The target was an Smr/MutS family protein from the Terrabacteria group: MKKMHEDIFIKNYPTLDLHGYDRDTASLIVNEFISDNHKLQNHNLVIIHGIGSGIVRKAVYETLLANELVLEYKLHNYNLGMTIVKIK

The starting design was an antibody Fv: VH: QVQLVQSGAEVKKPGASVKVSCKASGYTFTEHPLNWMRQAPGQGLEWMGWIFPMADLDKYADKFQGRVTFTLDTSISTAYMELSRLRSDDTAVYYCARSRVQKLRYFKYWGQGTLVTVSS VL: DVVMTQSPLSLPVTLGQPASISCRSSQSFLPAKGSSSLHWYLQKPGQSPQLLIYKAFKRASGVPDRFSGSGSGTDFTLKISRVEAEDVGVYYCMQWVGLSYTFGQGTKLEIK

Modelled complex:
Amino acid sequence: MKKMHEDIFIKNYPTLDLHGYDRDTASLIVNEFISDNHKLQNHNLVIIHGIGSGIVRKAVYETLLANELVLEYKLHNYNLGMTIVKIK
Amino acid sequence: QVQLVQSGAEVKKPGASVKVSCKASGYTFTEHPLNWMRQAPGQGLEWMGWIFPMADLDKYADKFQGRVTFTLDTSISTAYMELSRLRSDDTAVYYCARSRVQKLRYFKYWGQGTLVTVSS
Amino acid sequence: DVVMTQSPLSLPVTLGQPASISCRSSQSFLPAKGSSSLHWYLQKPGQSPQLLIYKAFKRASGVPDRFSGSGSGTDFTLKISRVEAEDVGVYYCMQWVGLSYTFGQGTKLEIK
């Protein structure tokens, strides 16, 4: 029940899908995504980075660690290719 | 209350390895990076690197690249720092620390320190 | 590589008198905005370091208002308006750049 409720809210969040990107491109696009949504006052975001080799996921987390607009983030409990991010 | 409790003092010979533990409590262990620092006797603090469980990610300071390894046992919320090929100038107090937030900023929470003495 | 340079390295002070410690960063292309990357720690004798000032200006919880931080660009200052016996220890500035951290050499404050 709690997990189904979270899934409903999550699908309404702005979502960035990073499949097919390299490390440097992923970092740039994540920062742009966060900046744009900050301006739009969208405070809860989804970033899809996949599971695979982990190169994109690692780039995402390096970016989140350094971004001043990021407040917190959590890997999705069931979909490990997805991270929920809260921003200013 | 966030707490970081480190393993006890160790005495090692040159060429050996040491593994220092840092047991975390009071927060979700996997959701925050954990940093390692050291301080040689009479000298300043030196950052060694960090490990971030949720991201499967680590970063080592250039000086320690190739000699230090960070590992985890998430079932007991414990991080480990292993330093290999010890030299006498590795004698120091080693600290784990965590920032207040999920970002690389400043270290709010510190372990009590672990003295590692390297002598023949 | 970023180098943080503190001055002085040794600071004997009379109780009740002011103290000032400077920290200079070698970073010329730091992506972090000004003061947000610069922090101060106090390590009291026999203790772990503790956060004193963060983001150059902000006192950590429980830090008395006699401690203040200032600075801009690459030059930062920690001030103690009236030194007390409990202020004895080593003061470190620290800056993060990218995914890495650098400490200053430390300033040892002693009561003379």

The site spanned a target helix bearing Arg57, Lys58, Tyr61, Glu62, Leu65 and Ala66, a loop containing Glu68 and Val70, and a strand including Glu72 to Leu75. At the start, VH Pro33, Trp50, Phe52 and Leu104 gathered around target Leu65. CDR-H2 lay along the helix and CDR-H3 followed the loop and strand, while VL contributed mainly through Leu99. Residues are numbered sequentially along each chain. All structures and binding changes described here came from computational prediction, and none was measured.

## Trial 1: VH 100 and 103, VL 99

With leucine in place of VH Arg100, arginine in place of VH Lys103 and threonine in place of VL Leu99, the variant was predicted to bind worse than the starting design, which remained the incumbent. Lys103 had rested against target Leu65 and Val70 and hydrogen-bonded to the backbone of Glu68 and Val70; the arginine met Leu71 instead. VL Thr99 traded target Glu62 for Leu65 and Ala66, and VH 100 had no lasting contact in either form. Other contacts rearranged too, with VH Pro33 leaving target Leu65, so no single mutation could be blamed.

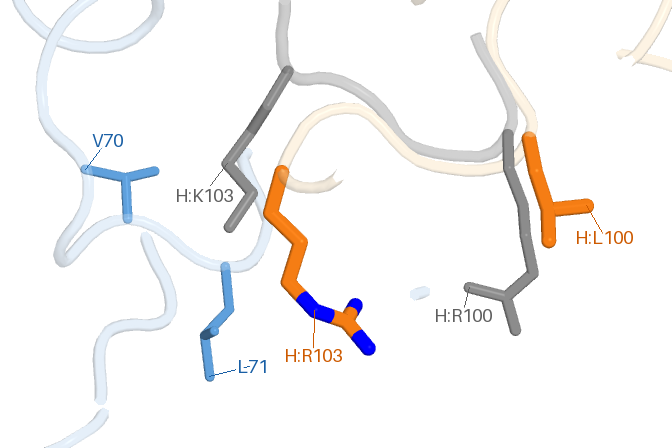
Arginine in place of VH Lys103 and leucine in place of VH Arg100, with the old binder overlaid on the new pose, old side chains gray, new ones orange and target Val70 and Leu71 blue. The close-ups each come from a single predicted structure, whose polar contacts are dashed; some don't hold up in repeat predictions, and the text doesn't count them.

## Trial 2: VH 55, 57 and 105

Valine in place of both VH Ala55 and VH Leu57, with glycine in place of VH Arg105, seemed to diminish predicted affinity. Val55 reached beyond target Tyr61 to Arg57 and Leu75, Val57 stayed against Lys58, and VH Asp58 gained a salt bridge to that lysine. However, glycine removed the salt bridge to target Glu68, and VH Lys103 lost its packing against Val70. The added contacts along the helix apparently did not compensate.

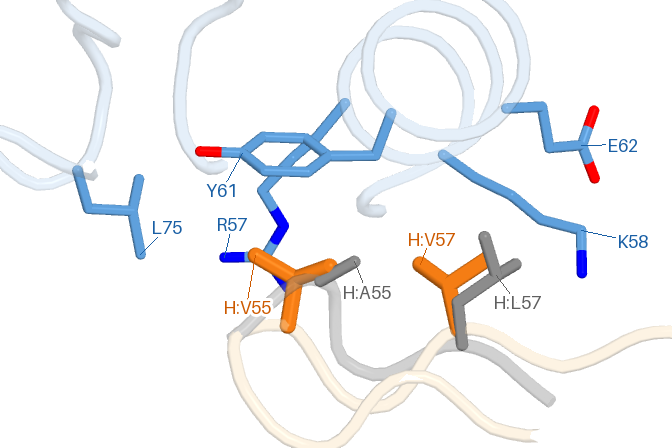
Valine in place of VH Ala55 and VH Leu57, beside target Arg57, Lys58, Tyr61, Glu62 and Leu75.

## Trial 3: VH 103, VL 33

Arginine in place of VH Lys103 and tyrosine in place of VL Lys33 brought a large loss in predicted engagement. Lys103 had held the backbone of the target loop, whereas Lys33, in CDR-L1, had no regular partner. The variant could not be placed reliably on the target, leaving no new contacts to interpret.

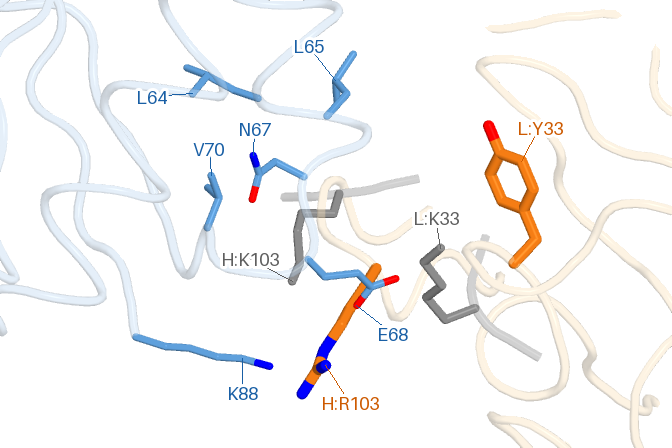
Arginine in place of VH Lys103 and tyrosine in place of VL Lys33, overlaid on the earlier pose near target Leu65, Glu68, Val70 and Lys88.

## Trial 4: VL 99

The variant with only threonine in place of VL Leu99 was predicted to bind worse. This CDR-L3 leucine had lain against target Glu62, which the shorter, more polar threonine only grazed. VH Gln102 also lost contact with target Glu72, and VH Lys103 its hydrogen bond to Glu68. Leucine probably had the reach to cover the nonpolar stem of Glu62.

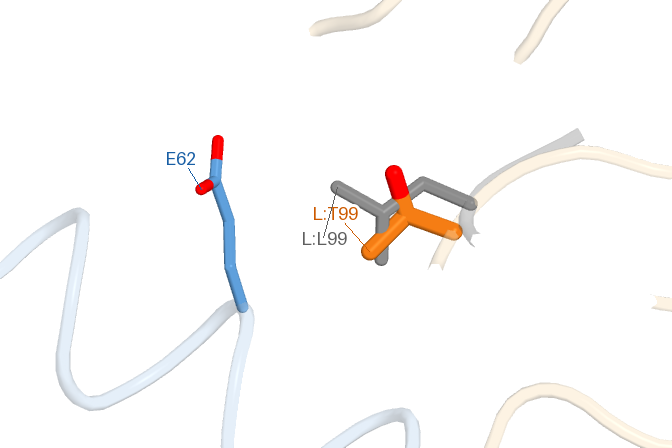
Threonine in place of VL Leu99, beside target Glu62.

## Trial 5: VH 103, VL 33 and 96

Arginine in place of VH Lys103, tyrosine in place of VL Lys33 and leucine in place of VL Trp96 appeared to enhance modelled affinity, and all three passed into the new incumbent. Arg103 lay against target Leu65 and Glu68 and kept the hydrogen bond to the Val70 backbone, though near the like charge of Lys88. VH Arg105 lost its salt bridge to target Glu68. Trp96 had brushed target Ala66 and Glu68, while neither new VL residue made sustained contact.

Only Leu96 separated this variant from trial 3, so it made the difference in this background. Removing the bulky indole may have given CDR-H3 room to accommodate the arginine, although the contacts did not establish that.

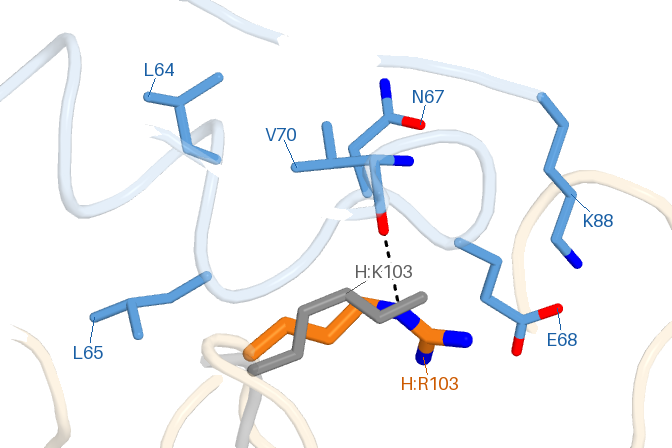
Arginine in place of VH Lys103, among target Leu65, Glu68, Val70 and Lys88.

## Trial 6: VH 31 and 55

The predicted outcome of aspartate in place of VH Glu31 and glycine in place of VH Ala55 was improved engagement, and both were carried forward. In CDR-H1, Glu31 had only skimmed target Tyr73 and Lys74, whereas the shorter aspartate formed a salt bridge with Lys74. Glycine gave up most of alanine's contact with target Tyr61. A better-placed carboxylate was a plausible cause, but the mutations were not tested separately.

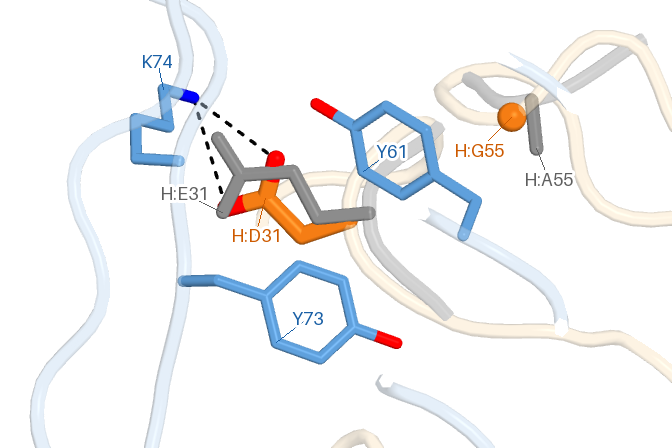
Glycine in place of VH Ala55 and aspartate in place of VH Glu31, with target Tyr61, Tyr73 and Lys74.

## Trial 7: VH 56, VL 99

With glutamate in place of VH Asp56 and valine in place of VL Leu99, computed binding was weaker than the incumbent's. Asp56 had by now settled against target Lys58, but the longer glutamate made only glancing contact with Arg57 and Lys58. Valine scarcely reached target Glu62. Both mutations preserved chemical character, suggesting that side-chain length mattered at one or both positions.

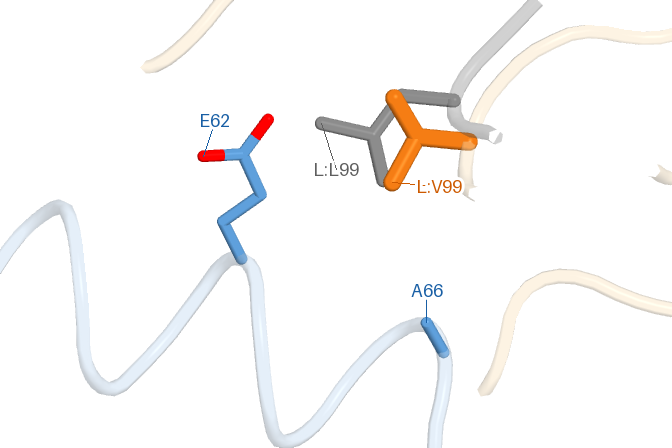
Valine in place of VL Leu99, near target Glu62 and Ala66.

## Trial 8: VH 101

Glycine in place of VH Val101 seemed to enhance predicted affinity and joined the incumbent. Neither residue consistently touched the target, so contacts did not explain the gain. Glycine permits backbone angles that valine disfavors, which may have helped CDR-H3 seat the neighboring residues 102 to 104.

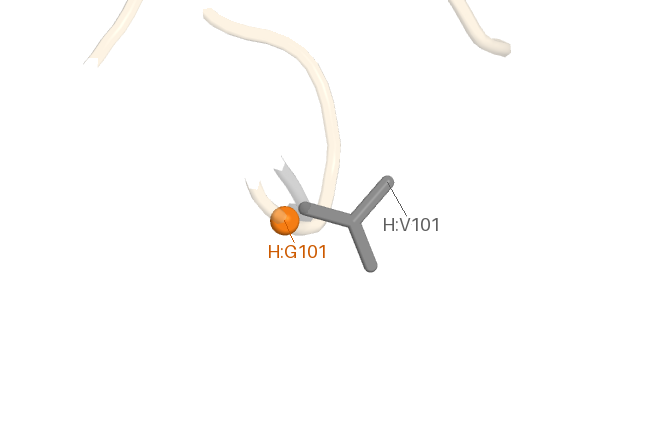
Glycine in place of VH Val101, with no target residue near enough to show.

## Trial 9: VH 57, VL 99

Tyrosine in place of VH Leu57 and isoleucine in place of VL Leu99 produced a large loss in computed engagement. Leu57 had fitted against target Lys58, Tyr61 and Glu62. Tyrosine lost the Tyr61 contact, and VH Asp56 came away from Lys58. Because isoleucine still met target Glu62, a poor fit of the aromatic ring against the helix was the likelier, though unproven, explanation.

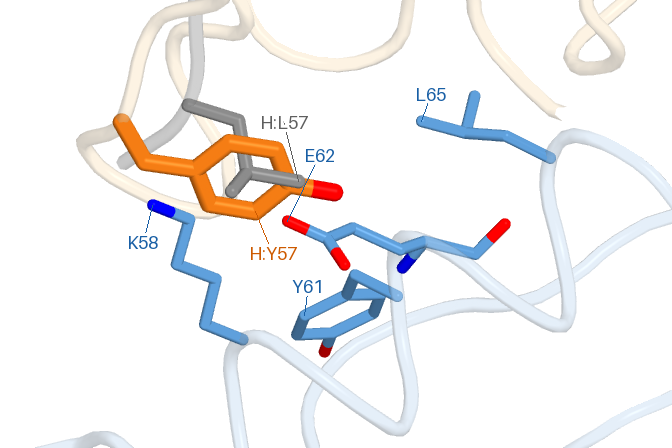
Tyrosine in place of VH Leu57, beside target Lys58, Tyr61, Glu62 and Leu65.

## Trial 10: VH 50 and 103, VL 34

The variant with leucine in place of VH Trp50, valine in place of VH Arg103 and asparagine in place of VL Gly34 was predicted to bind worse. Both VH positions lost target Leu65. Val103 still touched target Val70, but its side chain could not hydrogen-bond to the backbone there. Asn34 gained a hydrogen bond to the target's Ala66 backbone and VL Leu99 reached Leu65, apparently too little to replace the larger VH side chains.

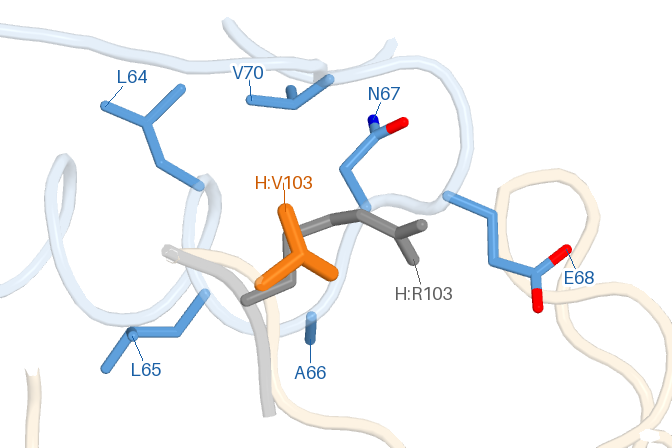
Valine in place of VH Arg103, near target Leu65, Ala66, Glu68 and Val70.

## Trial 11: VH 28, VL 34

Glutamate in place of VH Thr28 and arginine in place of VL Gly34 seemed to leave predicted affinity about the same, and the incumbent stood. VH 28 only grazed target Lys74 before and after, and VL 34 found no stable partner. The new charges were probably too peripheral to matter.

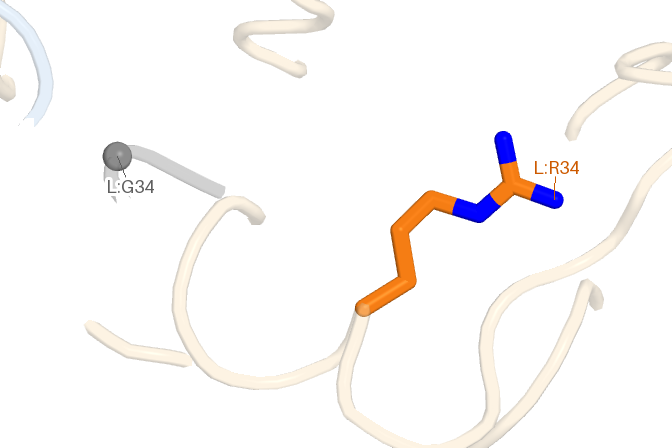
Arginine in place of VL Gly34, with the old binder overlaid on the new pose and no target residue in range.

## Trial 12: VH 55

The modelled outcome of threonine in place of VH Gly55 was a loss of engagement. Threonine pressed against target Tyr61, which glycine had hardly touched, but its neighbors suffered. VH Met54 lost its backbone hydrogen bond to target Arg57 and its contact with Lys74, and VH Asp56 left Lys58. A branched side chain here may have disturbed the seating of CDR-H2.

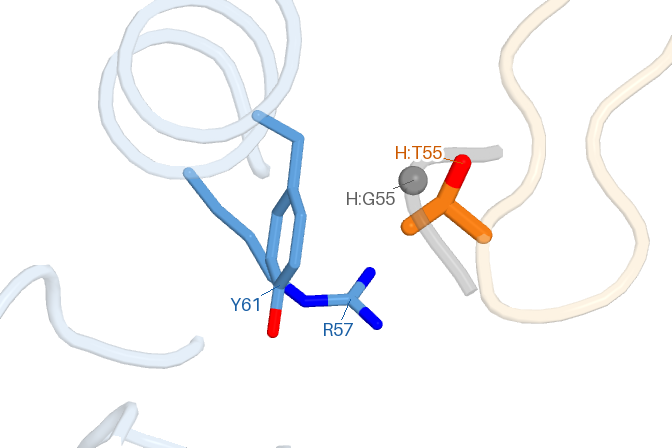
Threonine in place of VH Gly55, with target Arg57 and Tyr61.

## Trial 13: VH 104

With tyrosine in place of VH Leu104, the design was predicted to bind far worse. Leucine had both nestled against target Leu65 and shared a backbone hydrogen bond with it; tyrosine held no persistent contact. The pose shifted, bringing VH Gln102 and Arg103 onto target Leu71, while VH Pro33 lost Leu65 and Gln102 its hydrogen bonds with Tyr73. The ring was probably too large for this central position.

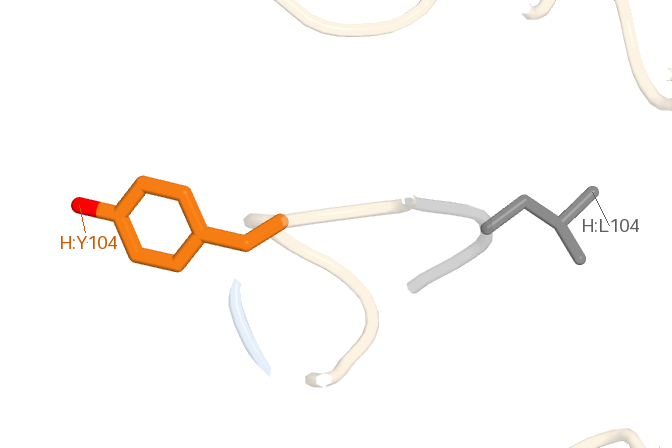
Tyrosine in place of VH Leu104, with the old binder overlaid on the new pose and no target residue close enough to draw.

## Trial 14: VH 54 and 102

Isoleucine in place of VH Met54 and methionine in place of VH Gln102 appeared to diminish computed affinity. Ile54 kept target Arg57 and Tyr61 but exchanged Tyr73 and Lys74 for Leu75. Met102 preserved the packing and the hydrogen bond from its own backbone, but lacked the amide that had bonded to the target's Tyr73 backbone. Either change could have loosened the hold on the strand, despite a new backbone hydrogen bond from VH Asp31 to Tyr73.

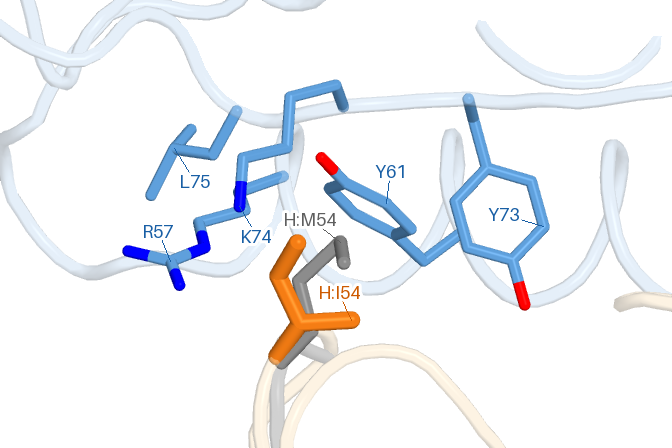
Isoleucine in place of VH Met54, among target Arg57, Tyr61, Tyr73, Lys74 and Leu75.

## Trial 15: VL 57 and 99

Serine in place of VL Phe57 and threonine in place of VL Leu99 resulted in a loss of predicted engagement. Position 57, in CDR-L2, had no regular target contact either way, while threonine lost target Glu62. This agreed with trial 4, although an indirect effect of the serine could not be excluded.

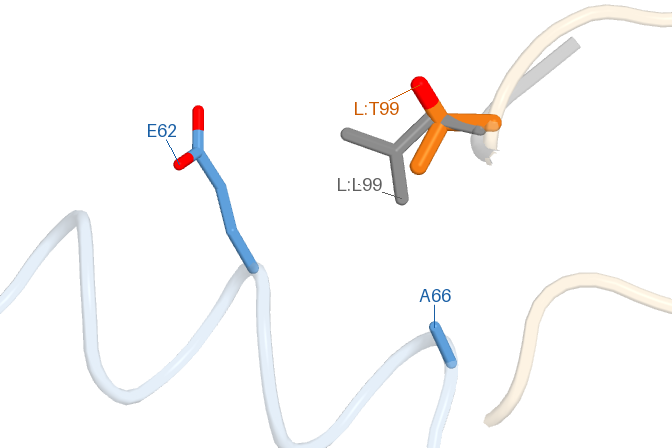
Threonine in place of VL Leu99, with target Glu62 and Ala66.

## Trial 16: VH 31, VL 55

For the variant with leucine in place of VH Asp31 and tryptophan in place of VL Lys55, modelled binding was worse. Leucine gave up the salt bridge to target Lys74 for faint contact with Tyr73 and Lys74. Tryptophan removed a positive charge near target Lys88 and brushed Glu68, whose backbone gained a hydrogen bond from VH Arg103. The lost salt bridge plausibly outweighed these benefits.

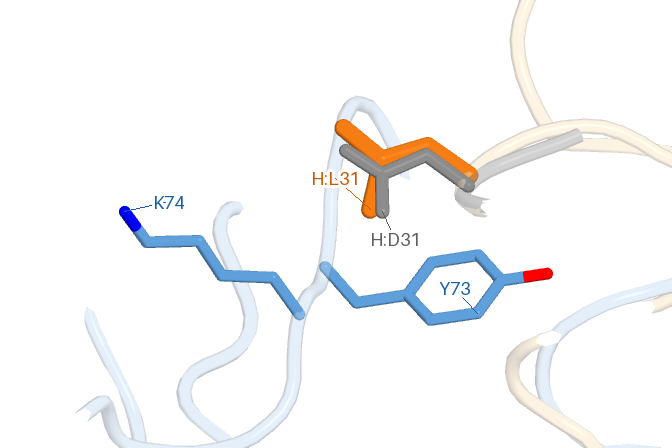
Leucine in place of VH Asp31, beside target Tyr73 and Lys74.

## Trial 17: VH 57 and 103

Aspartate in place of VH Leu57 and tyrosine in place of VH Arg103 seemed to diminish predicted affinity sharply. No dependable arrangement of the complex emerged, so the cause remained uncertain. Aspartate would put a negative charge where leucine had covered target Tyr61 and Glu62, and tyrosine might not reproduce arginine's hydrogen bond to the Val70 backbone.

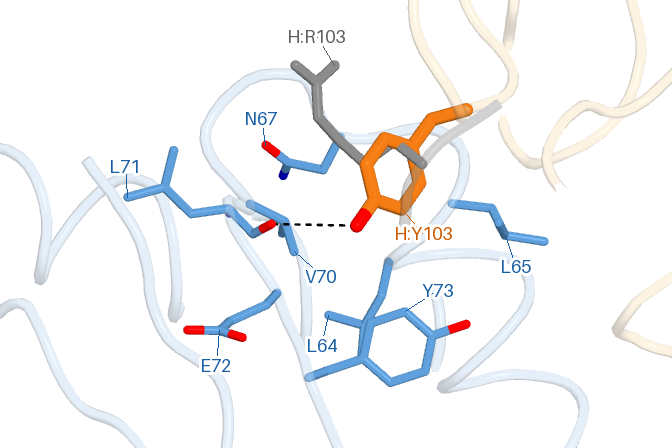
Tyrosine in place of VH Arg103, with target Leu65, Val70, Leu71, Glu72 and Tyr73.

## The best design and what the target favors

The best design was the incumbent from trial 8: VH: QVQLVQSGAEVKKPGASVKVSCKASGYTFTDHPLNWMRQAPGQGLEWMGWIFPMGDLDKYADKFQGRVTFTLDTSISTAYMELSRLRSDDTAVYYCARSRGQRLRYFKYWGQGTLVTVSS VL: DVVMTQSPLSLPVTLGQPASISCRSSQSFLPAYGSSSLHWYLQKPGQSPQLLIYKAFKRASGVPDRFSGSGSGTDFTLKISRVEAEDVGVYYCMQLVGLSYTFGQGTKLEIK

It carried VH Asp31, Gly55, Gly101 and Arg103 with VL Tyr33 and Leu96, and was predicted to bind far better than the start, through a confidently modelled interface.

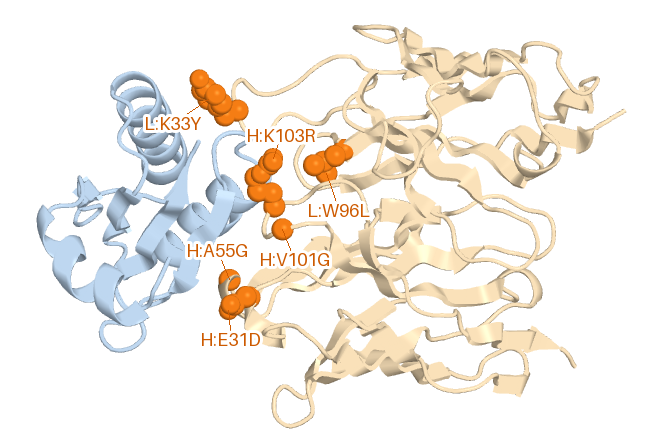
The whole final complex, with the target pale blue, the binder pale orange and side chains that differ from the start as orange spheres.

The predictions favored a hydrophobic enclosure of target Leu65 by VH Pro33, Trp50, Phe52 and Leu104. Along the helix, they preferred leucine at VH 57 and VL 99, both against target Glu62, with the flexible VH Met54 spanning from Tyr61 to the strand. Polar contacts surrounded this core: aspartate at VH 31 for target Lys74, aspartate at VH 56 for Lys58, glutamine at VH 102 for the Tyr73 backbone, and a long, basic hydrogen-bond donor at VH 103 for the Val70 backbone. Arginine was favored there only alongside leucine at VL 96.

Glycine suited VH 55 and 101, where a larger side chain did worse even when, at 55, it added contact. The predictions argued most directly against tyrosine at VH 104 and threonine at VH 55 or VL 99. From combined mutations, they also discouraged aromatic or acidic residues at VH 57, smaller side chains around target Leu65, and nonpolar replacements for the groups that held the target's loop and strand.